Nanobody mutations against an LpdD-like protein

The target is an LpdD-like chaperone-like domain-containing protein from Candidatus Methanosuratincola: MGITASFGKGRYRIFAEAIQAGDGIIVYVGGGERPHIGGFSLSDPPASAVSFSIPLHKDFVVSHQVSEKVSRATGKRCLAVSGIHVENATKEEISMLVNNALACTDILIELMREAGLSSTASTSPTS

The starting binder is a nanobody: DVQLVESGGGLVNPGGSLRLSCAASGRTVSTIAMGWFRQAPGKEREFVVAIGWDDSIVDAVSLEGRFTISRDNAKNTVYLQINSLRPEDTAVYYCASNVKYGGRPRLNEDYYDYWGQGTLVTVSS

In silico complex, binder last:
């Protein structure tokens, strides 16, 4: 069953959803005023992450960080897709949106550990 | 040391809306996680939505955004807004709090330390 994590308010709200894909994980991170598909990144441990830029979108920065964070935490291949848009966002607004996306990602990681999906560094469950 | 009292349940028509309340005492709702669970007749209790101390929210995708949690710190109360009600939403709805596990939203009911008595929502045909 899928879950959605969200953080932030109004036009700064970010949501993230994780889907188990066999031995891997797919994460969509969207939000702002217009969720969409703006970029994606694939992380495949122990190899370094591979990211693809969609030329007209800057969302690959978020998807890169999300895919690496999830993959590092779970030990699994992670495809992260991002689509966050705020019209005429200032540098400070962009930073806040990125931080909110990472906060959603941290929530998803904790929930994946609760479900027993994490394989890195965790040898005893603490809840 | 946390007491939770749900209210607002009742009989509603399909497509209607209802707002449930969970009044808390013993702890400030802004410092803990609060969650809503539900149990339909003959089924196991299932996660609906939760809010963390940091206003993070986790909800079930299968509920299609029809369930919205909010917090009123002044009234020390958490709400569940239920929209577009369907007959399958008929259940006893429970408010629960996560004090011991970092005040973060959790899916498994075992992470919730304190529970209310529940309030019944019935969606008629």
């Amino acid at each position: 069953m899928g879950i959605t994590a969200s953080f932030g308010k109004g036009r700064y709200r970010i949501f993230a959803e994780a889907i188990q894909a066999g031995d891997g994980i797919i994460v969509y991170v969207g939000g702002g005023e217009r969720p969409h598909i703006g970029g994606f990144s694939l992380s495949d441990p122990p190899a370094s992450a591979v990211s693809f830029s969609i030329p007209l979108h800057k969302d690959f920065v978020v998807s890169h960080q999300v895919s690496e964070k999830v993959s590092r935490a779970t030990g699994k291949r992670c495809l992260a897709v991002s689509g966050i848009h705020v019209e005429n966002a200032t540098k400070e607004e962009i930073s806040m949106l990125v931080n909110n996306a990472l906060a959603c990602t941290d929530i998803l990681i904790e929930l994946m550990r609760e479900a027993g999906l994490s394989s890195t560094a965790s040898t005893s469950p603490t809840s | 040391d946390v007491q939770l009292v749900e209210s607002g349940g009742g009989l509603v028509n399909p497509g209607g809306s209802l707002r449930l309340s969970c009044a808390a005492s013993g702890r400030t709702v802004s410092t803990i996680a609060m969650g809503w669970f539900r149990q339909a007749p003959g089924k196991e209790r299932e996660f609906v939505v939760a809010i963390g101390w940091d206003d993070s929210i986790v909800d079930a995708v299968s509920l299609e955004g029809r369930f919205t949690i909010s917090r009123d710190n002044a009234k020390n109360t958490v709400y569940l807004q239920i929209n577009s009600l369907r007959p399958e939403d008929t259940a006893v709805y429970y408010c629960a709090s996560n004090v011991k596990y970092g005040g973060r939203p959790r899916l498994n009911e075992d992470y919730y330390d304190y529970w209310g008595q529940g309030t019944l929502v019935t969606v008629s045909s």

The site combines a strand with a helix. Binder residues Ile57, Asp59 and Val61 form backbone hydrogen bonds with target Ser6, Thr4 and Gly2, while binder Asp55 makes a salt bridge with target Lys9. CDR3 rests against the helix at target Leu111 and Glu114. Numbering is sequential along each chain, not by an antibody scheme. All structures and changes in binding are computed rather than measured. Each candidate is built on the best design so far, the baseline, and compared with it.

We begin with binder Asp59 to Asn and Leu107 to Phe. Asp59 bonds to the target's Thr4 backbone, while Leu107, in CDR3, packs against target Ile3, Leu111 and Glu114. As far as predicted binding goes, the pair is beneficial, and it becomes the baseline. Those contacts survive, Phe107 also reaches target Ala115, and binder Phe47 now meets target Ile3. The ring probably covers this hydrophobic patch more fully, though the mutations are not separated.

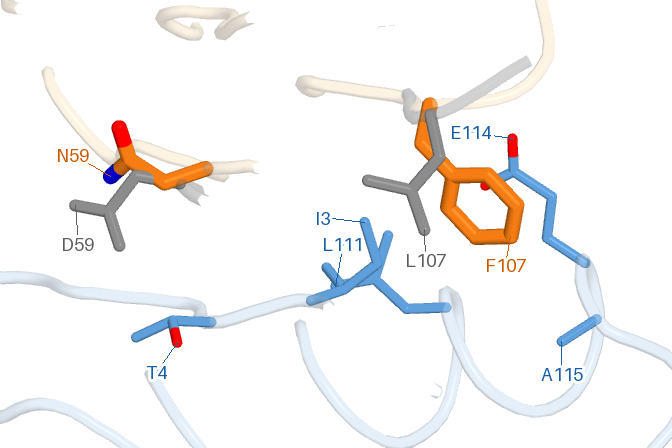
Binder Leu107 to Phe and Asp59 to Asn beside target Ile3, Thr4, Leu111, Glu114 and Ala115, with old side chains gray, new ones orange and target residues blue. Only one of the repeated predictions is pictured each time, with dashes for its possible hydrogen bonds; the text goes by what most predictions agree on, which may be fewer bonds.

Next is Ser56 to Asp, in CDR2, where the serine lies against target Phe7 and Ile107. This mutation is expected to lower affinity sharply. No reliable bound arrangement emerges, plausibly because a carboxylate is costly to shield from water between hydrophobic side chains.

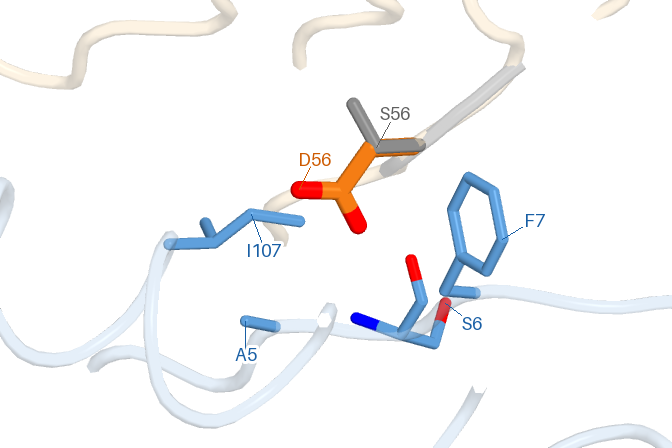
Binder Ser56 to Asp, overlaid on the earlier pose, near target Phe7 and Ile107.

Another candidate takes Asn59 to Asp and Phe107 to Ile, changing the partner of target Thr4 and the ring on the hydrophobic patch. With these, the binder's modelled hold loosens greatly. The backbone bonds persist, but the isoleucine packs only on target Ile3, losing Leu111, Glu114 and Ala115. Reduced cover of the helix is a likely contributor.

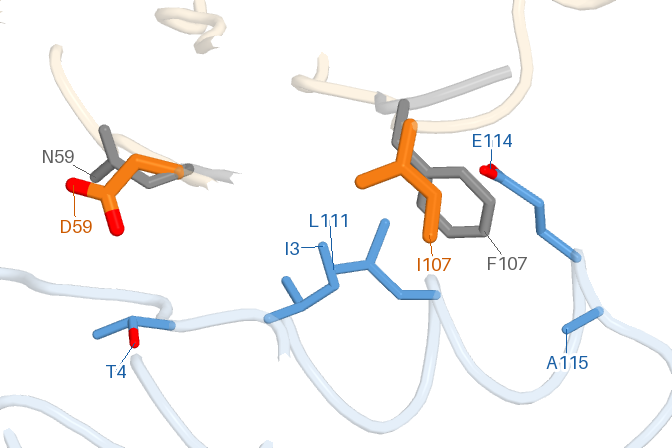
Binder Phe107 to Ile and Asn59 to Asp near target Ile3, Thr4, Leu111, Glu114 and Ala115.

Binder Asp54 leans on target Phe7, and Pro105 just grazes target Leu111. The binder is modified through Asp54 to Thr and Pro105 to Ile, and its predicted affinity falls steeply. The complex cannot be placed with confidence. Losing proline's rigidity could unsettle CDR3, but either mutation may be responsible.

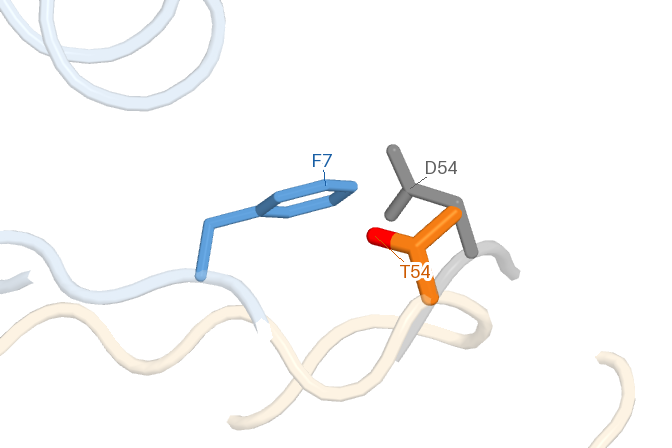
Binder Asp54 to Thr beside target Phe7.

What is modelled next is Tyr111 to Arg, replacing a CDR3 ring that touches target Glu114, Ser124 and Pro125. It appears to enhance binding and joins the baseline. The arginine keeps only the Glu114 contact, without a salt bridge, so the benefit may come from a looser attraction between opposite charges.

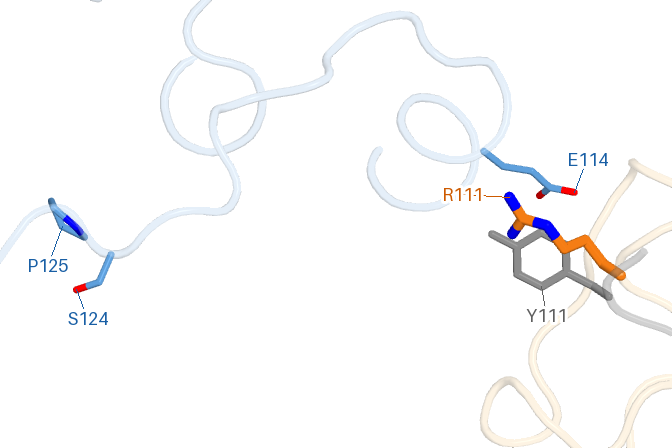
Binder Tyr111 to Arg near target Glu114, Ser124 and Pro125.

Now Asp54 to Asn, beside target Phe7, accompanies Phe107 to Ile on the hydrophobic patch. For predicted binding, the combination is detrimental. Asn54 still touches Phe7, and this time the isoleucine gives up only target Ala115, while binder Ser56 loses target Ile107. Thinner packing may explain the decline, though the lost charge could also matter.

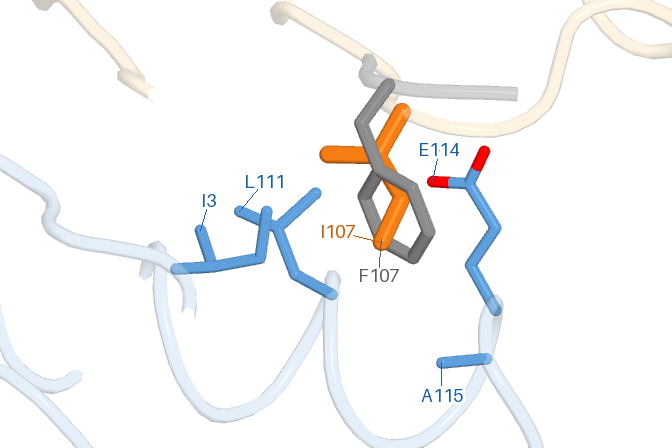
Binder Phe107 to Ile among target Ile3, Leu111, Glu114 and Ala115.

Arg111 to His changes the binder's new neighbor of target Glu114. It is expected to lower affinity. Histidine still touches the glutamate but, like tyrosine, is mostly uncharged, which supports the idea that positive charge helps here.

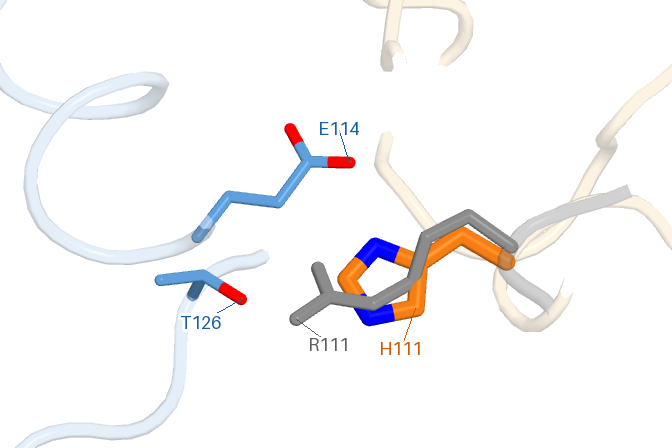
Binder Arg111 to His near target Glu114 and Thr126.

Thr31 to Asp alters a CDR1 residue with no lasting target contact. The computed hold on the target is essentially unchanged, and the baseline stays. The aspartate finds no steady partner either, probably because it lies outside the interface.

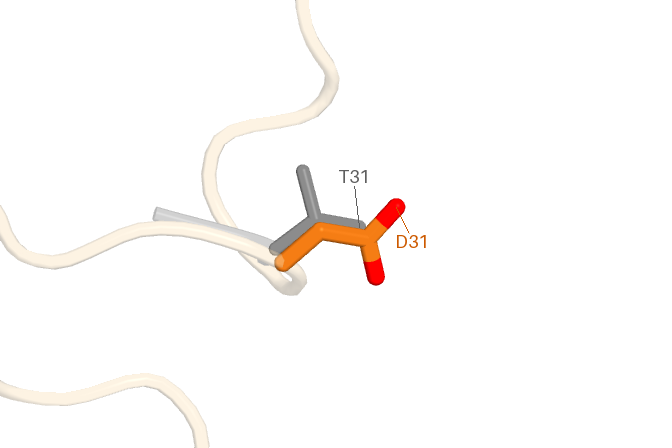
Binder Thr31 to Asp, with no target residue near enough to draw.

Binder Ile57 bonds to the backbone of target Ser6, and Phe107 spans strand and helix. Through Ile57 to His and Phe107 to Gln, predicted affinity falls. His57 keeps the backbone bond, but Gln107 touches only target Ile3, and binder Asn108 loses target Glu114. A polar amide probably suits the patch poorly, and a new salt bridge from binder Arg111 to Glu114 does not compensate.

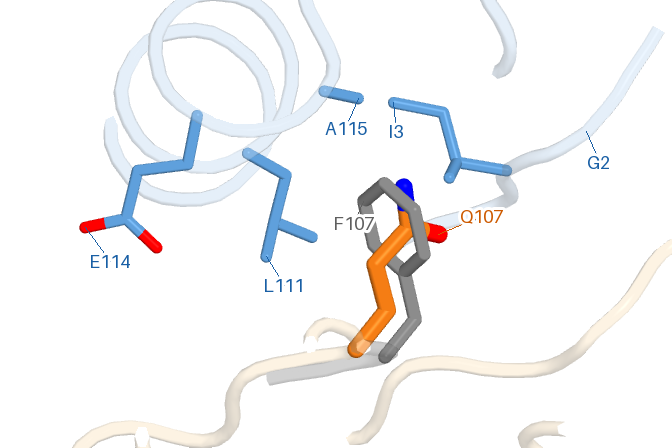
Binder Phe107 to Gln near target Ile3, Leu111, Glu114 and Ala115.

Phe107 to Trp and Asn108 to Lys change adjacent binder residues that both pack on target Glu114 and hydrogen-bond to it through their backbones. In the model, they appear to impair binding severely. Both still bond to Glu114, though differently, and Trp107 no longer packs on it or on target Ala115. Binder Arg111 bridges to Glu114 and Val61 gains target Thr4, but the bulkier pair may seat the loop less well.

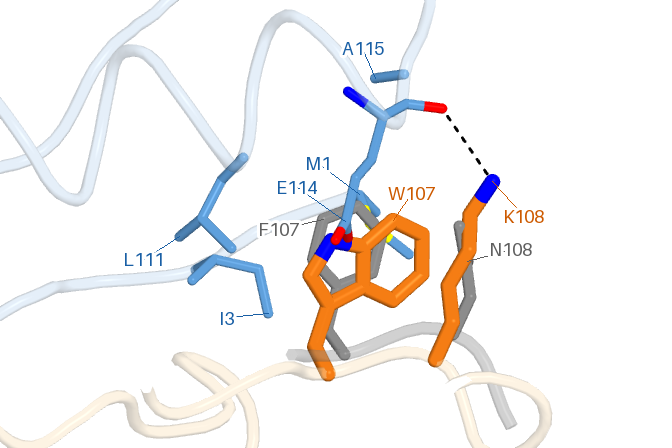
Binder Phe107 to Trp and Asn108 to Lys near target Ile3, Leu111, Glu114 and Ala115.

Ser56 to Asn, against target Phe7 and Ile107, is paired with Phe107 to Val on the hydrophobic patch. As far as computed binding goes, this is detrimental. Asn56 keeps both contacts, but Val107 reaches only target Ile3 and Leu111, and the backbone bonds from binder positions 107 and 108 to Glu114 disappear. Binder Arg104 and Pro105 gain target Ile107, and Arg111 bridges to Glu114, yet valine seems too short to anchor the loop.

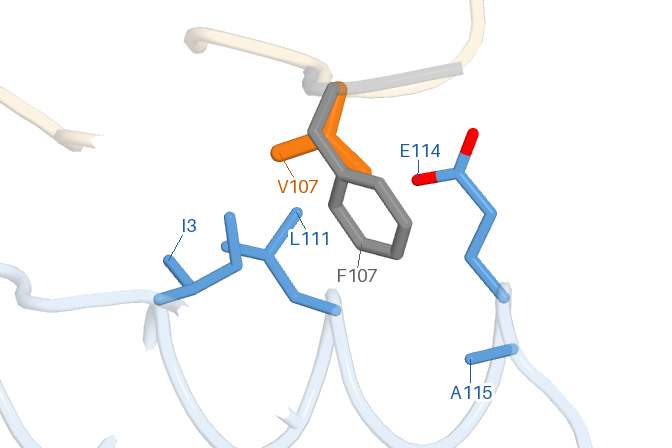
Binder Phe107 to Val near target Ile3, Leu111, Glu114 and Ala115.

Asp54 to Ile and Phe107 to Arg replace the binder residues lying on target Phe7 and on the Ile3 and Leu111 patch. They are expected to lower affinity drastically. No dependable pose is found. Burying a charge on that patch is a plausible cause, though the other mutation cannot be excluded.

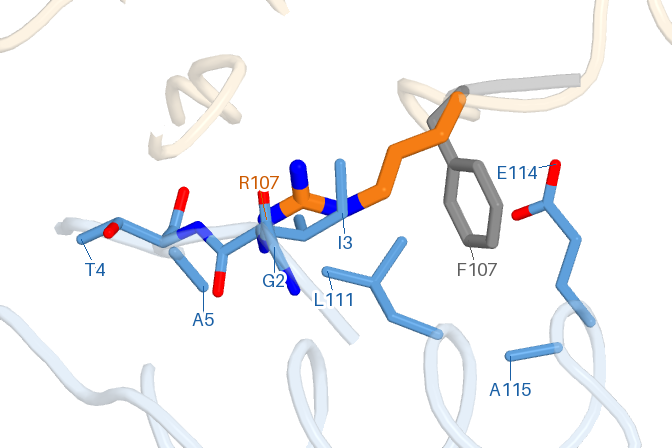
Binder Phe107 to Arg, overlaid on the earlier pose, near target Ile3, Leu111, Glu114 and Ala115.

Asn59 to Asp revisits the partner of target Thr4, now alongside Tyr101 to Arg, at a CDR3 position with no stable target contact. The predicted hold is about the same, so neither is kept. The Thr4 backbone bond remains, Arg101 stays unengaged, and binder Asn108 adds a hydrogen bond to target Glu114. This suggests that position 107 mattered more in the earlier pairings with position 59.

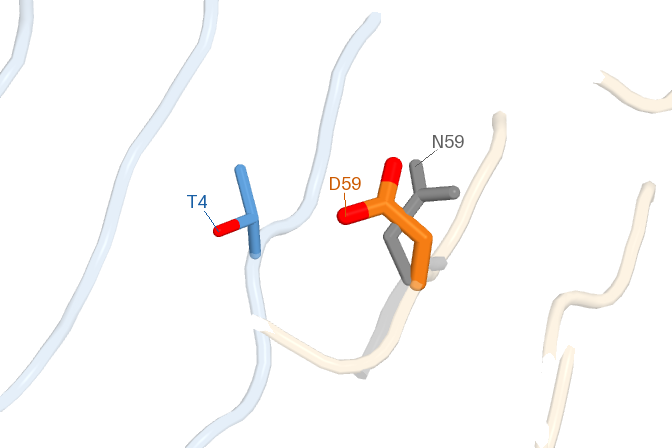
Binder Asn59 to Asp beside target Thr4.

Binder Ile57 pairs with the target's Ser6 backbone, and Val58 packs on target Ile3 and Leu111. Through Ile57 to Glu and Val58 to Ala, predicted affinity rises, and both enter the baseline. Glu57 keeps the backbone bond, and Ala58 touches only Leu111. Meanwhile binder Arg104 gains target Ile107, and Asn108 adds a hydrogen bond to target Glu114. A smaller residue at 58 may let CDR3 settle better, but neither mutation is tested alone.

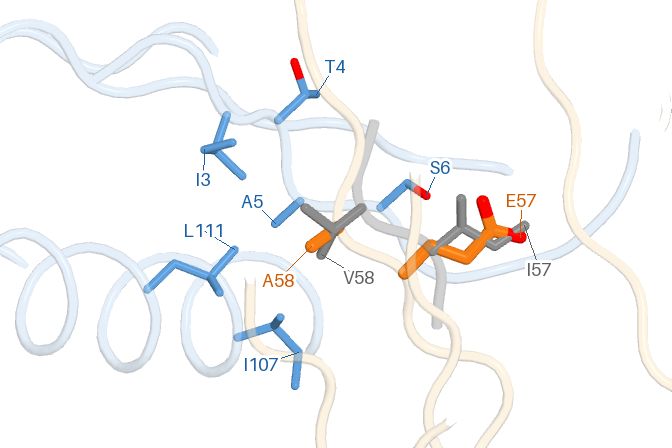
Binder Val58 to Ala and Ile57 to Glu near target Ile3, Ser6, Ile107 and Leu111.

The next model contains Ala58 to Arg and Pro105 to Ser. The alanine rests on target Leu111, and the proline brushes target Ile107 and Leu111. The pair appears to impair binding badly, leaving no trustworthy pose. Arginine may be too large and polar for this spot, and the loop may also miss its proline.

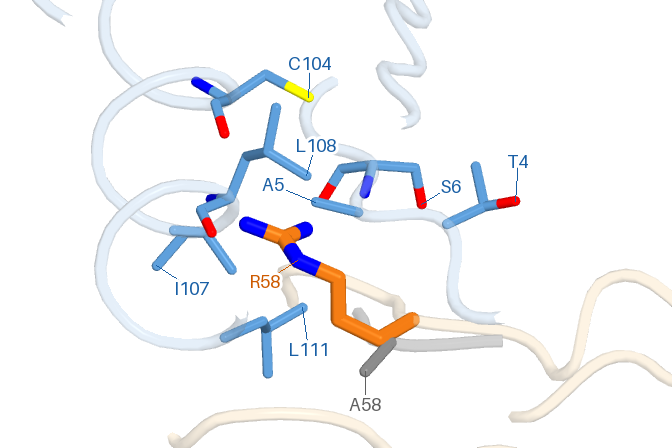
Binder Ala58 to Arg, overlaid on the earlier pose, near target Ala5, Ile107, Leu108 and Leu111.

Asn59 to Tyr and Phe107 to Trp enlarge the partner of target Thr4 and the ring on the hydrophobic patch. For predicted binding, they are strongly detrimental. Both keep their contacts, Trp107 adds target Met1, and binder Arg106 and Arg111 bridge to target Glu114. However, binder Phe47 loses target Ile3, Ser56 loses target Ile107, and Arg104 loses its salt bridge to target Glu110. The extra bulk may shift the binder off its seat.

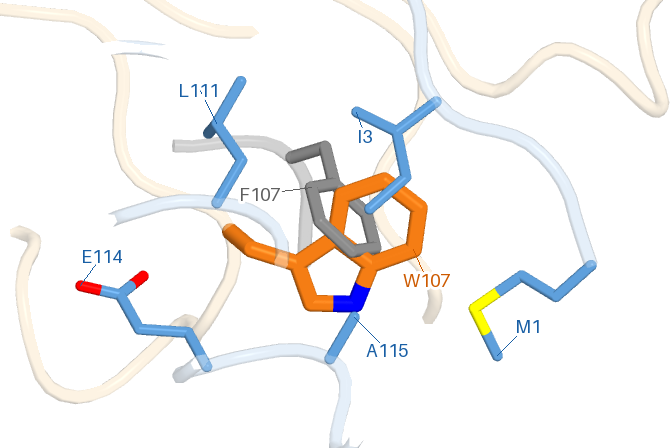
Binder Phe107 to Trp near target Met1, Ile3, Leu111, Glu114 and Ala115.

The best design carries Ile57 to Glu, Val58 to Ala, Asp59 to Asn, Leu107 to Phe and Tyr111 to Arg. It is predicted to bind far better than the start, with a confidently modelled interface: DVQLVESGGGLVNPGGSLRLSCAASGRTVSTIAMGWFRQAPGKEREFVVAIGWDDSEANAVSLEGRFTISRDNAKNTVYLQINSLRPEDTAVYYCASNVKYGGRPRFNEDRYDYWGQGTLVTVSS

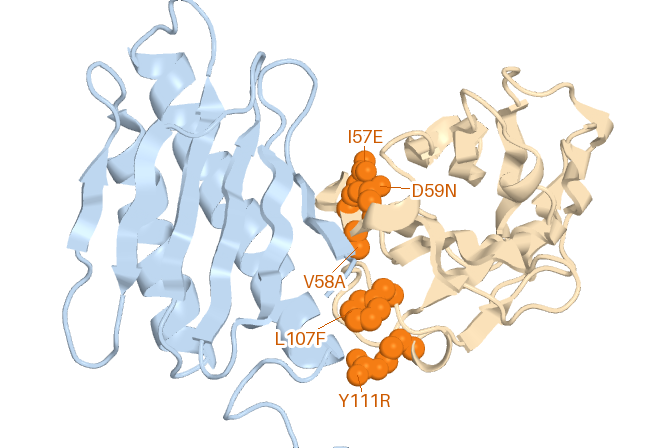
The final complex, with the target pale blue, the binder pale orange and the mutated side chains as orange spheres.

The predictions favor a binder that pairs its backbone with target Gly2, Thr4 and Ser6 while covering the hydrophobic surface between strand and helix. Binder positions 57 and 59 hold their backbone bonds with varied side chains. Phenylalanine looks best at binder 107, over target Ile3, Leu111 and Ala115, although it is always changed alongside another residue. Small, uncharged residues are favored at binder 56 and 58.

Around that core, the preferred design matches charges: binder Asp55 with target Lys9, Arg104 and Arg106 with target Glu110, and Arg111 near target Glu114, which Asn108 also hydrogen-bonds. The predictions argue against aspartate at binder 56, histidine at 111, and smaller, polar or bulkier replacements for Phe107. Binder Asp54 and Pro105 are safest left alone, since every paired change involving them fares worse. Extra salt bridges do not appear to make up for disturbed packing.